The target is a GTP-binding protein from the Asgard group.

Target sequence: MPKVKKVSIMGLPGVGKSTLIKMLTGQNIPYDYVPTVALDFADAQIGEYKVSLWDLGGQDQFRFMWDSFLPGTNTILLVTDSSRDGVQQTRELVRKYSNLNGTKLLVIANKQDLPDSLSPSEVESITGVETHGLVAVDSNSRQTLFKILEHQFSS

Starting binder sequence: MKYDIYMEVREISPNKYLLHILFIDKETKEEKTAEGRIDKSQESVIELLEWMRENTGVKKIKKIIEN

Folding the sequences together gives this model.
């Protein structure tokens, strides 16, 4: 039985999902951003787990398909740009997707280097979901993210 | 499930595939399309497509290989 873990990455347009994907895969994003592309699929190795990454397009025109592709997801990584408006919209997505059976939901508070970004604690308070901050692609942030995900996979 | 889903998968280079998806609303028969990209080994793509067939309402997958 394969130990493949499906991780779905979601977020509003412009939140910086590419930074998270680069960190998870250890590679530069393999494709240029194309507005008509709704889905990107990649592999990652996180500790002992083979991970199938499903990057679900965040534009309004593509949200209709999310419910079709979320079943079987072990962990959703819901990315926000940590702005007040962005976090409030992220709360709405949390309310819609927080109750999928067998699926864990984490918020990734991106852009923590910007002066107006809400802290991870503030984002967690607003969304009601375990939240982790993200600033840039580096080995320390990658190791931290891997430990977070390994905990989700082992639970 | 709301949609019947049909996929065409085309290899464009080693470990890279394009995906064209057709969604047909089961009640209204309205059609929508989307494109996807797959950056996976061939074995991993096979696993992905089998998983989709079992878990996402995908009805048919057509694989097209171009040189």
């Amino acid at each position: 039985m394969p130990k493949v873990k499906k991780v779905s990455i979601m977020g509003l347009p412009g939140v910086g999902k590419s930074t998270l994907i680069k960190m998870l895969t250890g590679q530069n994003i393999p494709y240029d951003y194309v507005p008509t592309v709704a889905l990107d699929f990649a592999d990652a190795q996180i500790g002992e787990y083979k991970v199938s990454l499903w990057d679900l397009g965040g534009q309004d025109q593509f949200r209709f398909m999310w419910d079709s592709f979320l079943p079987g997801t072990n962990t959703i990584l819901l990315v926000t740009d940590s702005s007040r408006d962005g976090v409030q919209q992220t709360r709405e997505l949390v309310r819609k997707y927080s109750n999928l059976n067998g699926t864990k939901l984490l918020v990734i508070a991106n852009k923590q280097d910007l002066p107006d970004s809400l802290s991870p604690s503030e984002v967690e308070s607003i969304t009601g979901v375990e939240t982790h901050g993200l600033v840039a692609v580096d080995s320390n942030s990658r190791q931290t993210l891997f430990k977070i995900l390994e905990h989700q996979f082992s639970s | 499930m709301k949609y019947d889903i049909y996929m065409e998968v085309r290899e464009i280079s080693p470990n890279k595939y394009l995906l064209h998806i057709l969604f047909i609303d089961k009640e209204t028969k309205e059609e929508k399309t989307a494109e996807g990209r797959i950056d996976k080994s061939q074995e991993s793509v096979i696993e992905l497509l089998e998983w989709m067939r079992e878990n996402t309402g995908v009805k048919k997958i057509k694989k097209i290989i171009e040189n």

All structures and binding outcomes here are computed predictions, and none has been measured in an experiment.

Q: Do D to Y at position 39 and W to F at position 51 make this a better binder?

A: Yes, binding is predicted to improve, and this design becomes the template. On the binder's third strand, D39 offers only a backbone hydrogen bond to target F41. Tyrosine keeps that bond and adds packing against target I29, Y31 and A42, a largely nonpolar patch that plausibly suits a ring better than a small charged group. In the binder's helix, F51 retains the tryptophan's contacts with target K6, W54 and G72 but lets go of P71. Binder E35 also gains contact with target V37. Since the mutations arrive together, neither can take the credit alone.

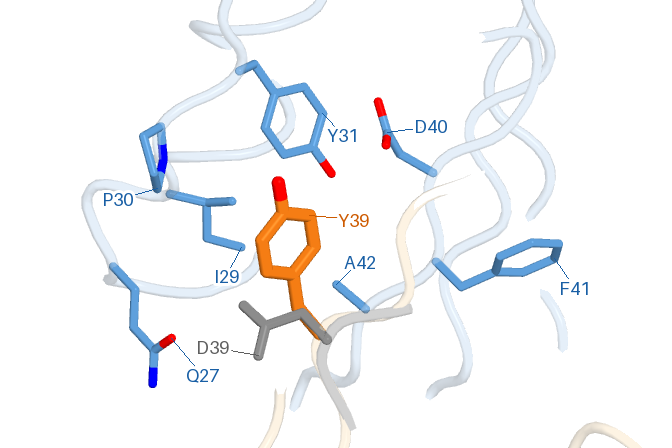
D to Y at position 39 near target I29, Y31, F41 and A42, with the old side chain gray, the new one orange and target residues blue. Here and below, any dashes link polar atoms that lie close in one sampled model; the description keeps to bonds found in a majority of the models.

Q: How about R to L at position 37 with M to F at position 52? Is that worth it?

A: Probably not; binding is predicted to fall sharply, so the template stays. Binder R37, on the third strand, forms a salt bridge with target D40, hydrogen-bonds to the backbone of target D32 and rests against target V37. Leucine loses these, though its backbone still bonds to target L39, F41 and D40. Binder E35 also loses hold of target T36 and V37. In the helix, F52 keeps methionine's contacts with target F41 and W54 and adds F69. The lost arginine interactions are a likely cause, but the bulkier ring may contribute.

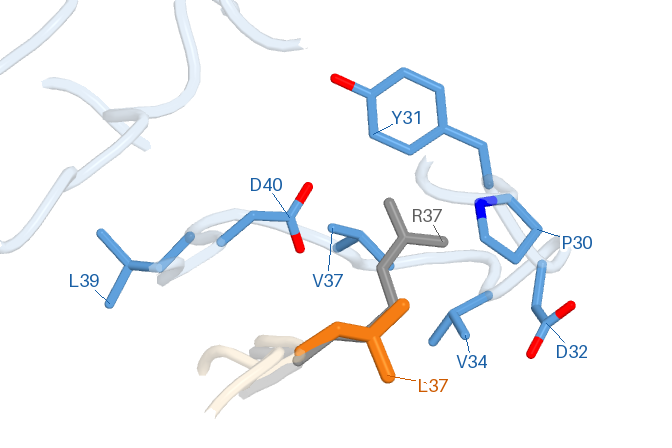
R to L at position 37, with target D32, V37, L39 and D40.

Q: After I to S at position 5 and R to M at position 37, does binding go down?

A: Yes, the predicted drop is large, and neither mutation is kept. Binder I5, on the first strand, just grazes target S68, and serine makes no lasting contact. Methionine at 37 preserves the backbone bonds but, like leucine, cannot pair with target D40's charge or bond to D32. Binder E35 again loses target T36 and V37, while binder I21 gains target F69. Both uncharged replacements point toward a need for arginine, although neither is tested alone, and serine could also weaken the binder's core.

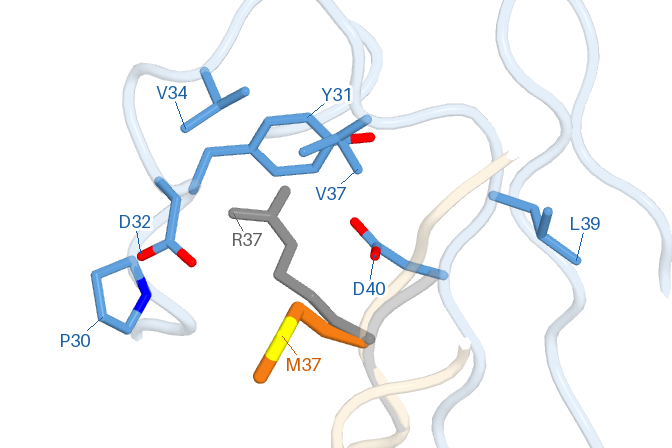
R to M at position 37, with target D32, V37, L39 and D40.

Q: Good or bad for binding: G to Q at position 36?

A: Very bad, according to the prediction, and the template is unchanged. Binder G36 lightly touches target V37 and L39 and lies between E35 and R37, whose backbones pair with the target. With glutamine, the binder cannot be placed reliably, so there are no new contacts to read. There may be no room for a side chain where the chains run so close.

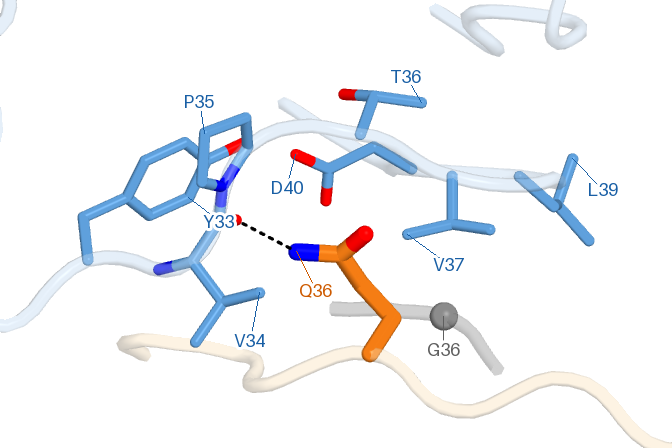
G to Q at position 36, with target T36, V37, L39 and D40.

Q: Does T to N at position 56 make this a better binder?

A: Yes, the model predicts a gain, and this design is the new template. In the loop after the binder's helix, T56 sits against target S68 and F69. Asparagine keeps F69, reaches target W54 and hydrogen-bonds to the backbone of target S68 and P71. Its amide seems well suited to backbone groups at the rim of an aromatic patch. Binder E35 loses target T36 and V37 here too, which suggests that this loss alone does not explain the earlier drops.

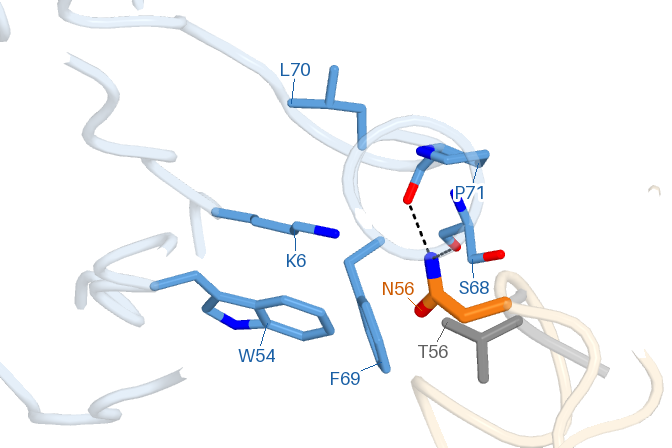
T to N at position 56, with target W54, S68, F69 and P71.

Q: Is K to G at position 29 worth making?

A: Not for binding; little change is expected, and the template keeps its lysine. This binder position on the third strand has no persistent contact with the target as either residue, so removing the side chain takes nothing from the interface.

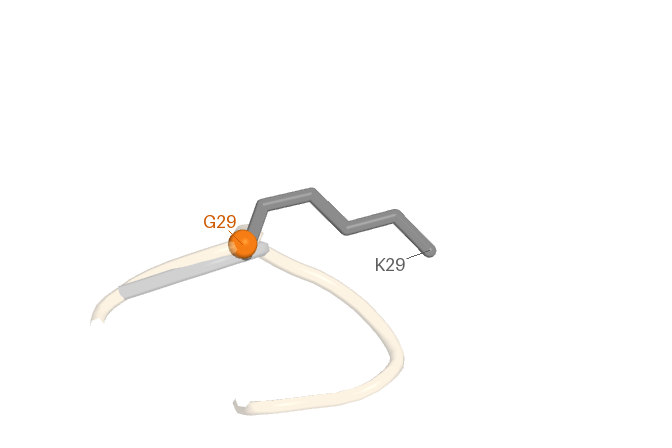
K to G at position 29, with no target residue close enough to draw.

Q: Does binding go down after N to K at position 15 and R to L at position 53?

A: No, it stays about level in the prediction, and the pair is not adopted. Binder position 15 is in a loop and 53 is in the helix, and neither engages the target before or after. Unlike R37, this arginine has no partner on the target to lose.

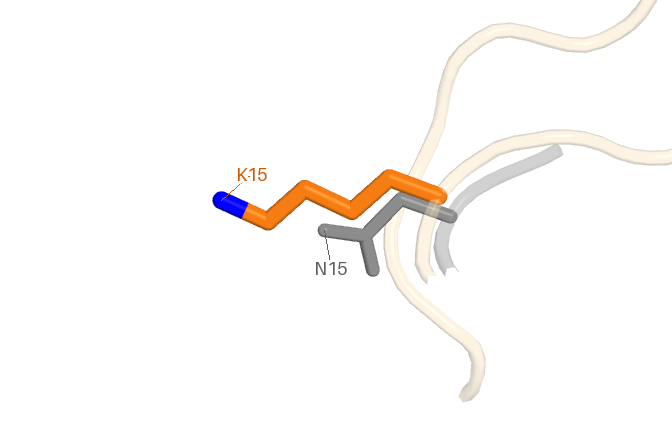
N to K at position 15, with no target residue near enough to show.

Q: Good or bad for binding: P to E at position 14?

A: Neither, as modelled, so the template stands. Proline in this binder loop makes no regular contact with the target, and the added negative charge finds no partner there either.

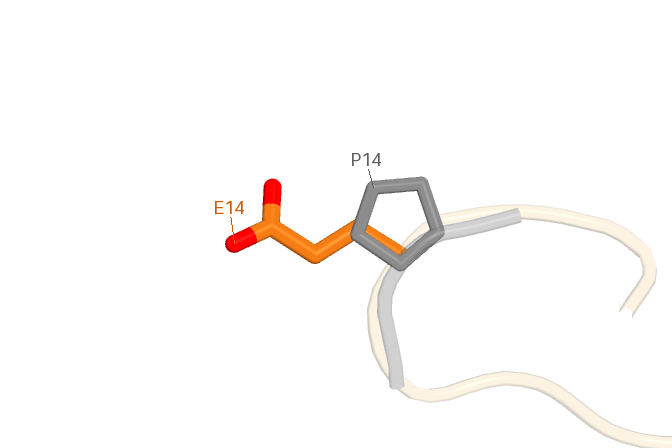
P to E at position 14, with no target residue within drawing range.

Q: Does M to R at position 52 make this a better binder?

A: No, it is predicted to be a far worse one, and methionine stays. From the helix, binder M52 nestles against target F41 and W54. With arginine, the model finds no dependable arrangement of the complex. Burying a charge among these rings is probably costly. The earlier design with phenylalanine here also fared badly, though with R37 replaced as well, so methionine is the only side chain with support.

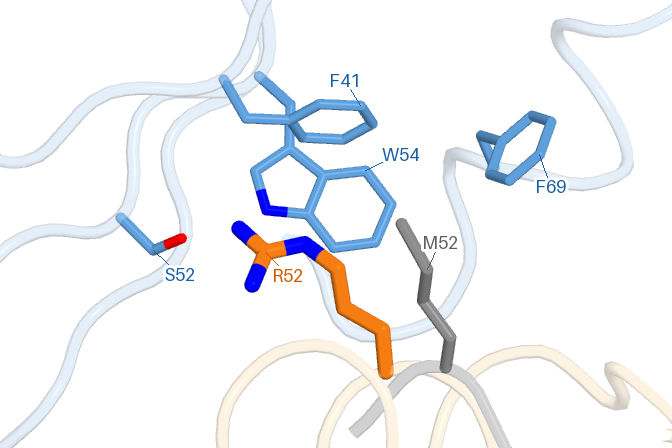
M to R at position 52, with the variant laid onto the earlier design's pose beside target F41, S52, W54 and F69.

Q: What about Y to K at position 3 with A to G at position 34? Worth it?

A: Probably not; a steep fall in binding is predicted, and both are discarded. Binder Y3, on the first strand, leans on target F64, while binder A34, on the third, brushes target A38 and M65. The variant's position on the target is uncertain. Lysine removes an aromatic partner for F64, and glycine may loosen the strand that pairs with the target, but this step cannot separate those effects.

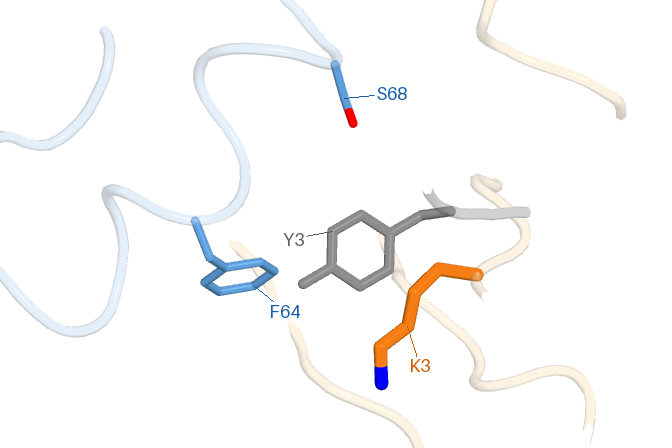
Y to K at position 3, with the variant superimposed on the earlier design's pose near target F64 and S68.

Q: After K to W at position 32, does binding go down?

A: Yes, by a wide margin in the prediction, so the template keeps K32. This lysine on the binder's third strand lies against target F64, presumably through its hydrocarbon stretch. Tryptophan might seem a natural partner for that ring, yet it leaves the model unsure how the proteins meet. A large, rigid side chain may not fit where binder Y3 and F23 also contact F64.

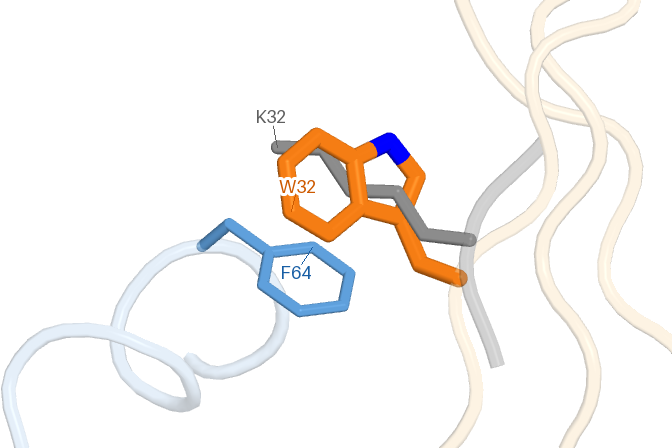
K to W at position 32, with the variant overlaid on the earlier design's pose next to target F64.

Q: Good or bad for binding: Y to W at position 17?

A: Neither; predicted binding is much the same, and the mutation is left out. Neither ring on the binder's second strand holds a contact with the target. Binder E35 loses its backbone hydrogen bond with target L39, at no evident cost.

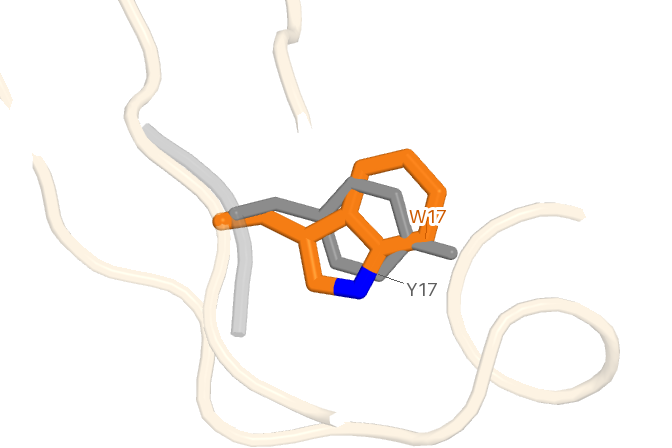
Y to W at position 17, with no target residue close enough to appear.

Q: Do K to R at position 16 and N to H at position 55 make this a better binder?

A: No, the prediction is much worse, and the template remains. Binder position 16, on the second strand, stays clear of the target. Position 55, in the helix, only skims target P71 and G72 as either residue, and binder R37 even gains contact with target Y31. The contacts do not explain this drop.

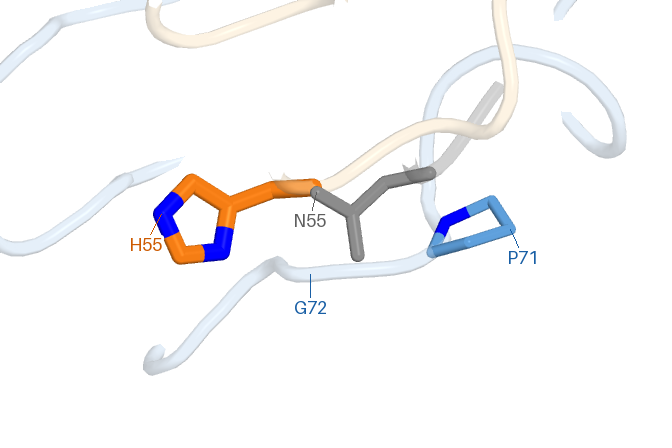
N to H at position 55, with target P71 and G72.

Q: Is E to L at position 66 worth making?

A: Not for binding; no real change is expected, and it is not carried forward. In the binder's tail, neither glutamate nor leucine settles against the target, so the added hydrophobic surface has nothing there to cover.

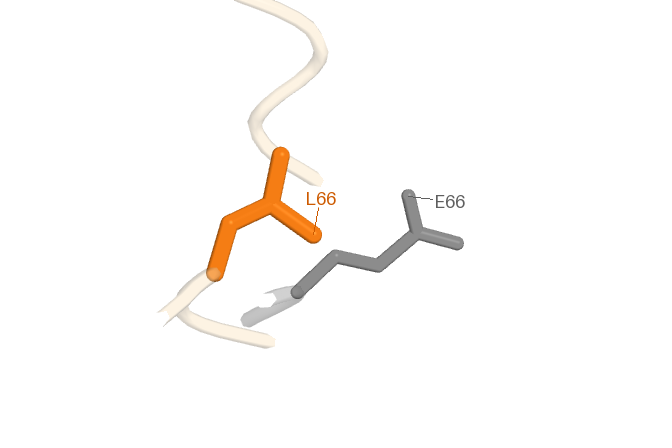
E to L at position 66, with no target residue near enough to draw.

Q: Does binding go down with N to K at position 15 on its own?

A: No, it is computed to stay about level, and the template keeps asparagine. The binder's loop residue again makes no lasting contact. This suggests that its earlier pairing with R to L at position 53 was not hiding a gain offset by a loss.

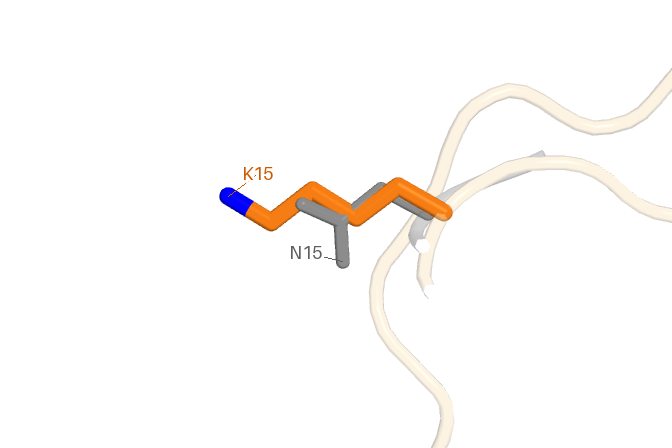
N to K at position 15, with no target residue in range to show.

Q: Good or bad for binding: M to P at position 1?

A: Neither, by prediction, and the template is retained. The binder's opening methionine has a glancing contact with target S68, which proline gives up. That contact appears to matter little.

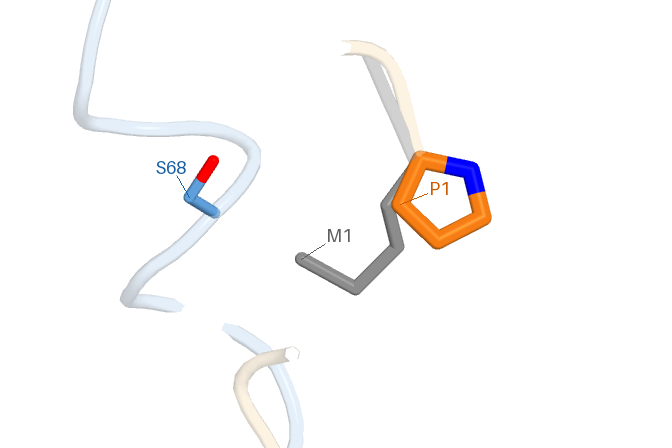
M to P at position 1, with target S68.

Q: Do M to P at position 1 and L to M at position 19 make this a better binder?

A: No, predicted binding is about the same, and neither is kept. Proline again loses the faint touch on target S68. On the binder's second strand, M19 meets target F41 just as leucine does, so either nonpolar chain seems to serve. Binder E35 gains hydrogen bonds and packing with target T36, without a clear benefit.

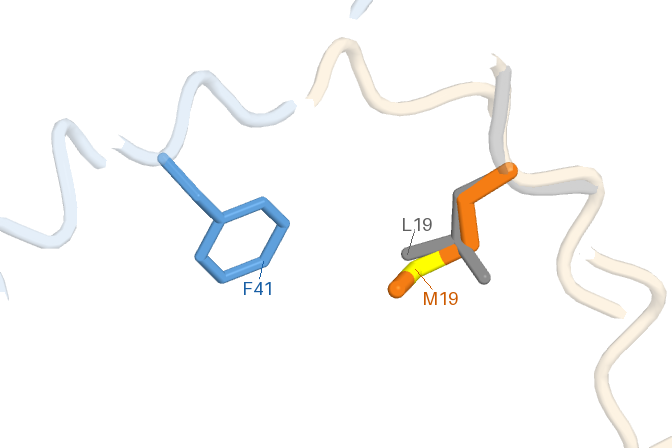
L to M at position 19, with target F41.

The best design overall carries D to Y at position 39, W to F at position 51 and T to N at position 56. It is predicted to bind far better than the starting design, with a confidently modelled interface.

Final binder sequence: MKYDIYMEVREISPNKYLLHILFIDKETKEEKTAEGRIYKSQESVIELLEFMRENNGVKKIKKIIEN

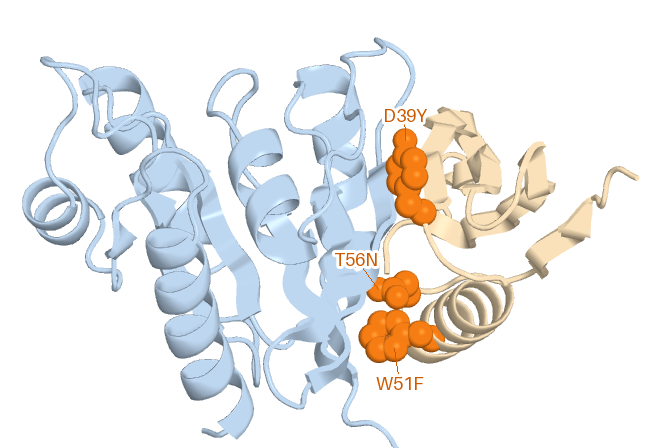
The whole final complex, with the target pale blue, the binder pale orange and the side chains that differ from the start as orange spheres.

For this target, the predictions favor a binder strand that pairs backbone to backbone, through binder E35, R37 and Y39, with target A38, L39 and F41. Along that strand they favor glycine at 36, probably arginine at 37 for target D40 and D32, and tyrosine at 39 against target I29 and Y31, though the tyrosine's benefit is seen only together with F51.

They also favor nonpolar cover for the target's aromatic residues. Binder L19, I38, L48 and M52 meet target F41, and binder L48, F51 and M52 meet target W54. Binder M7, I21 and F23 cover target F69, while binder Y3, F23 and the slender K32 surround target F64. At the rim, asparagine at 56 is favored for bonding to the target's backbone. Binder K40 and S44 engage target D43, and binder E47 pairs with target K50, though no step tests these.

The predictions argue against glutamine's bulk at binder position 36, tryptophan's at 32 and a positive charge at 52. Less certainly, because these mutations come in pairs, they discourage replacing R37, Y3 or A34, or combining R16 with H55. The mutations tried at positions 1, 14, 15, 17, 29, 53 and 66, which have little or no contact with the target, offer no predicted gain.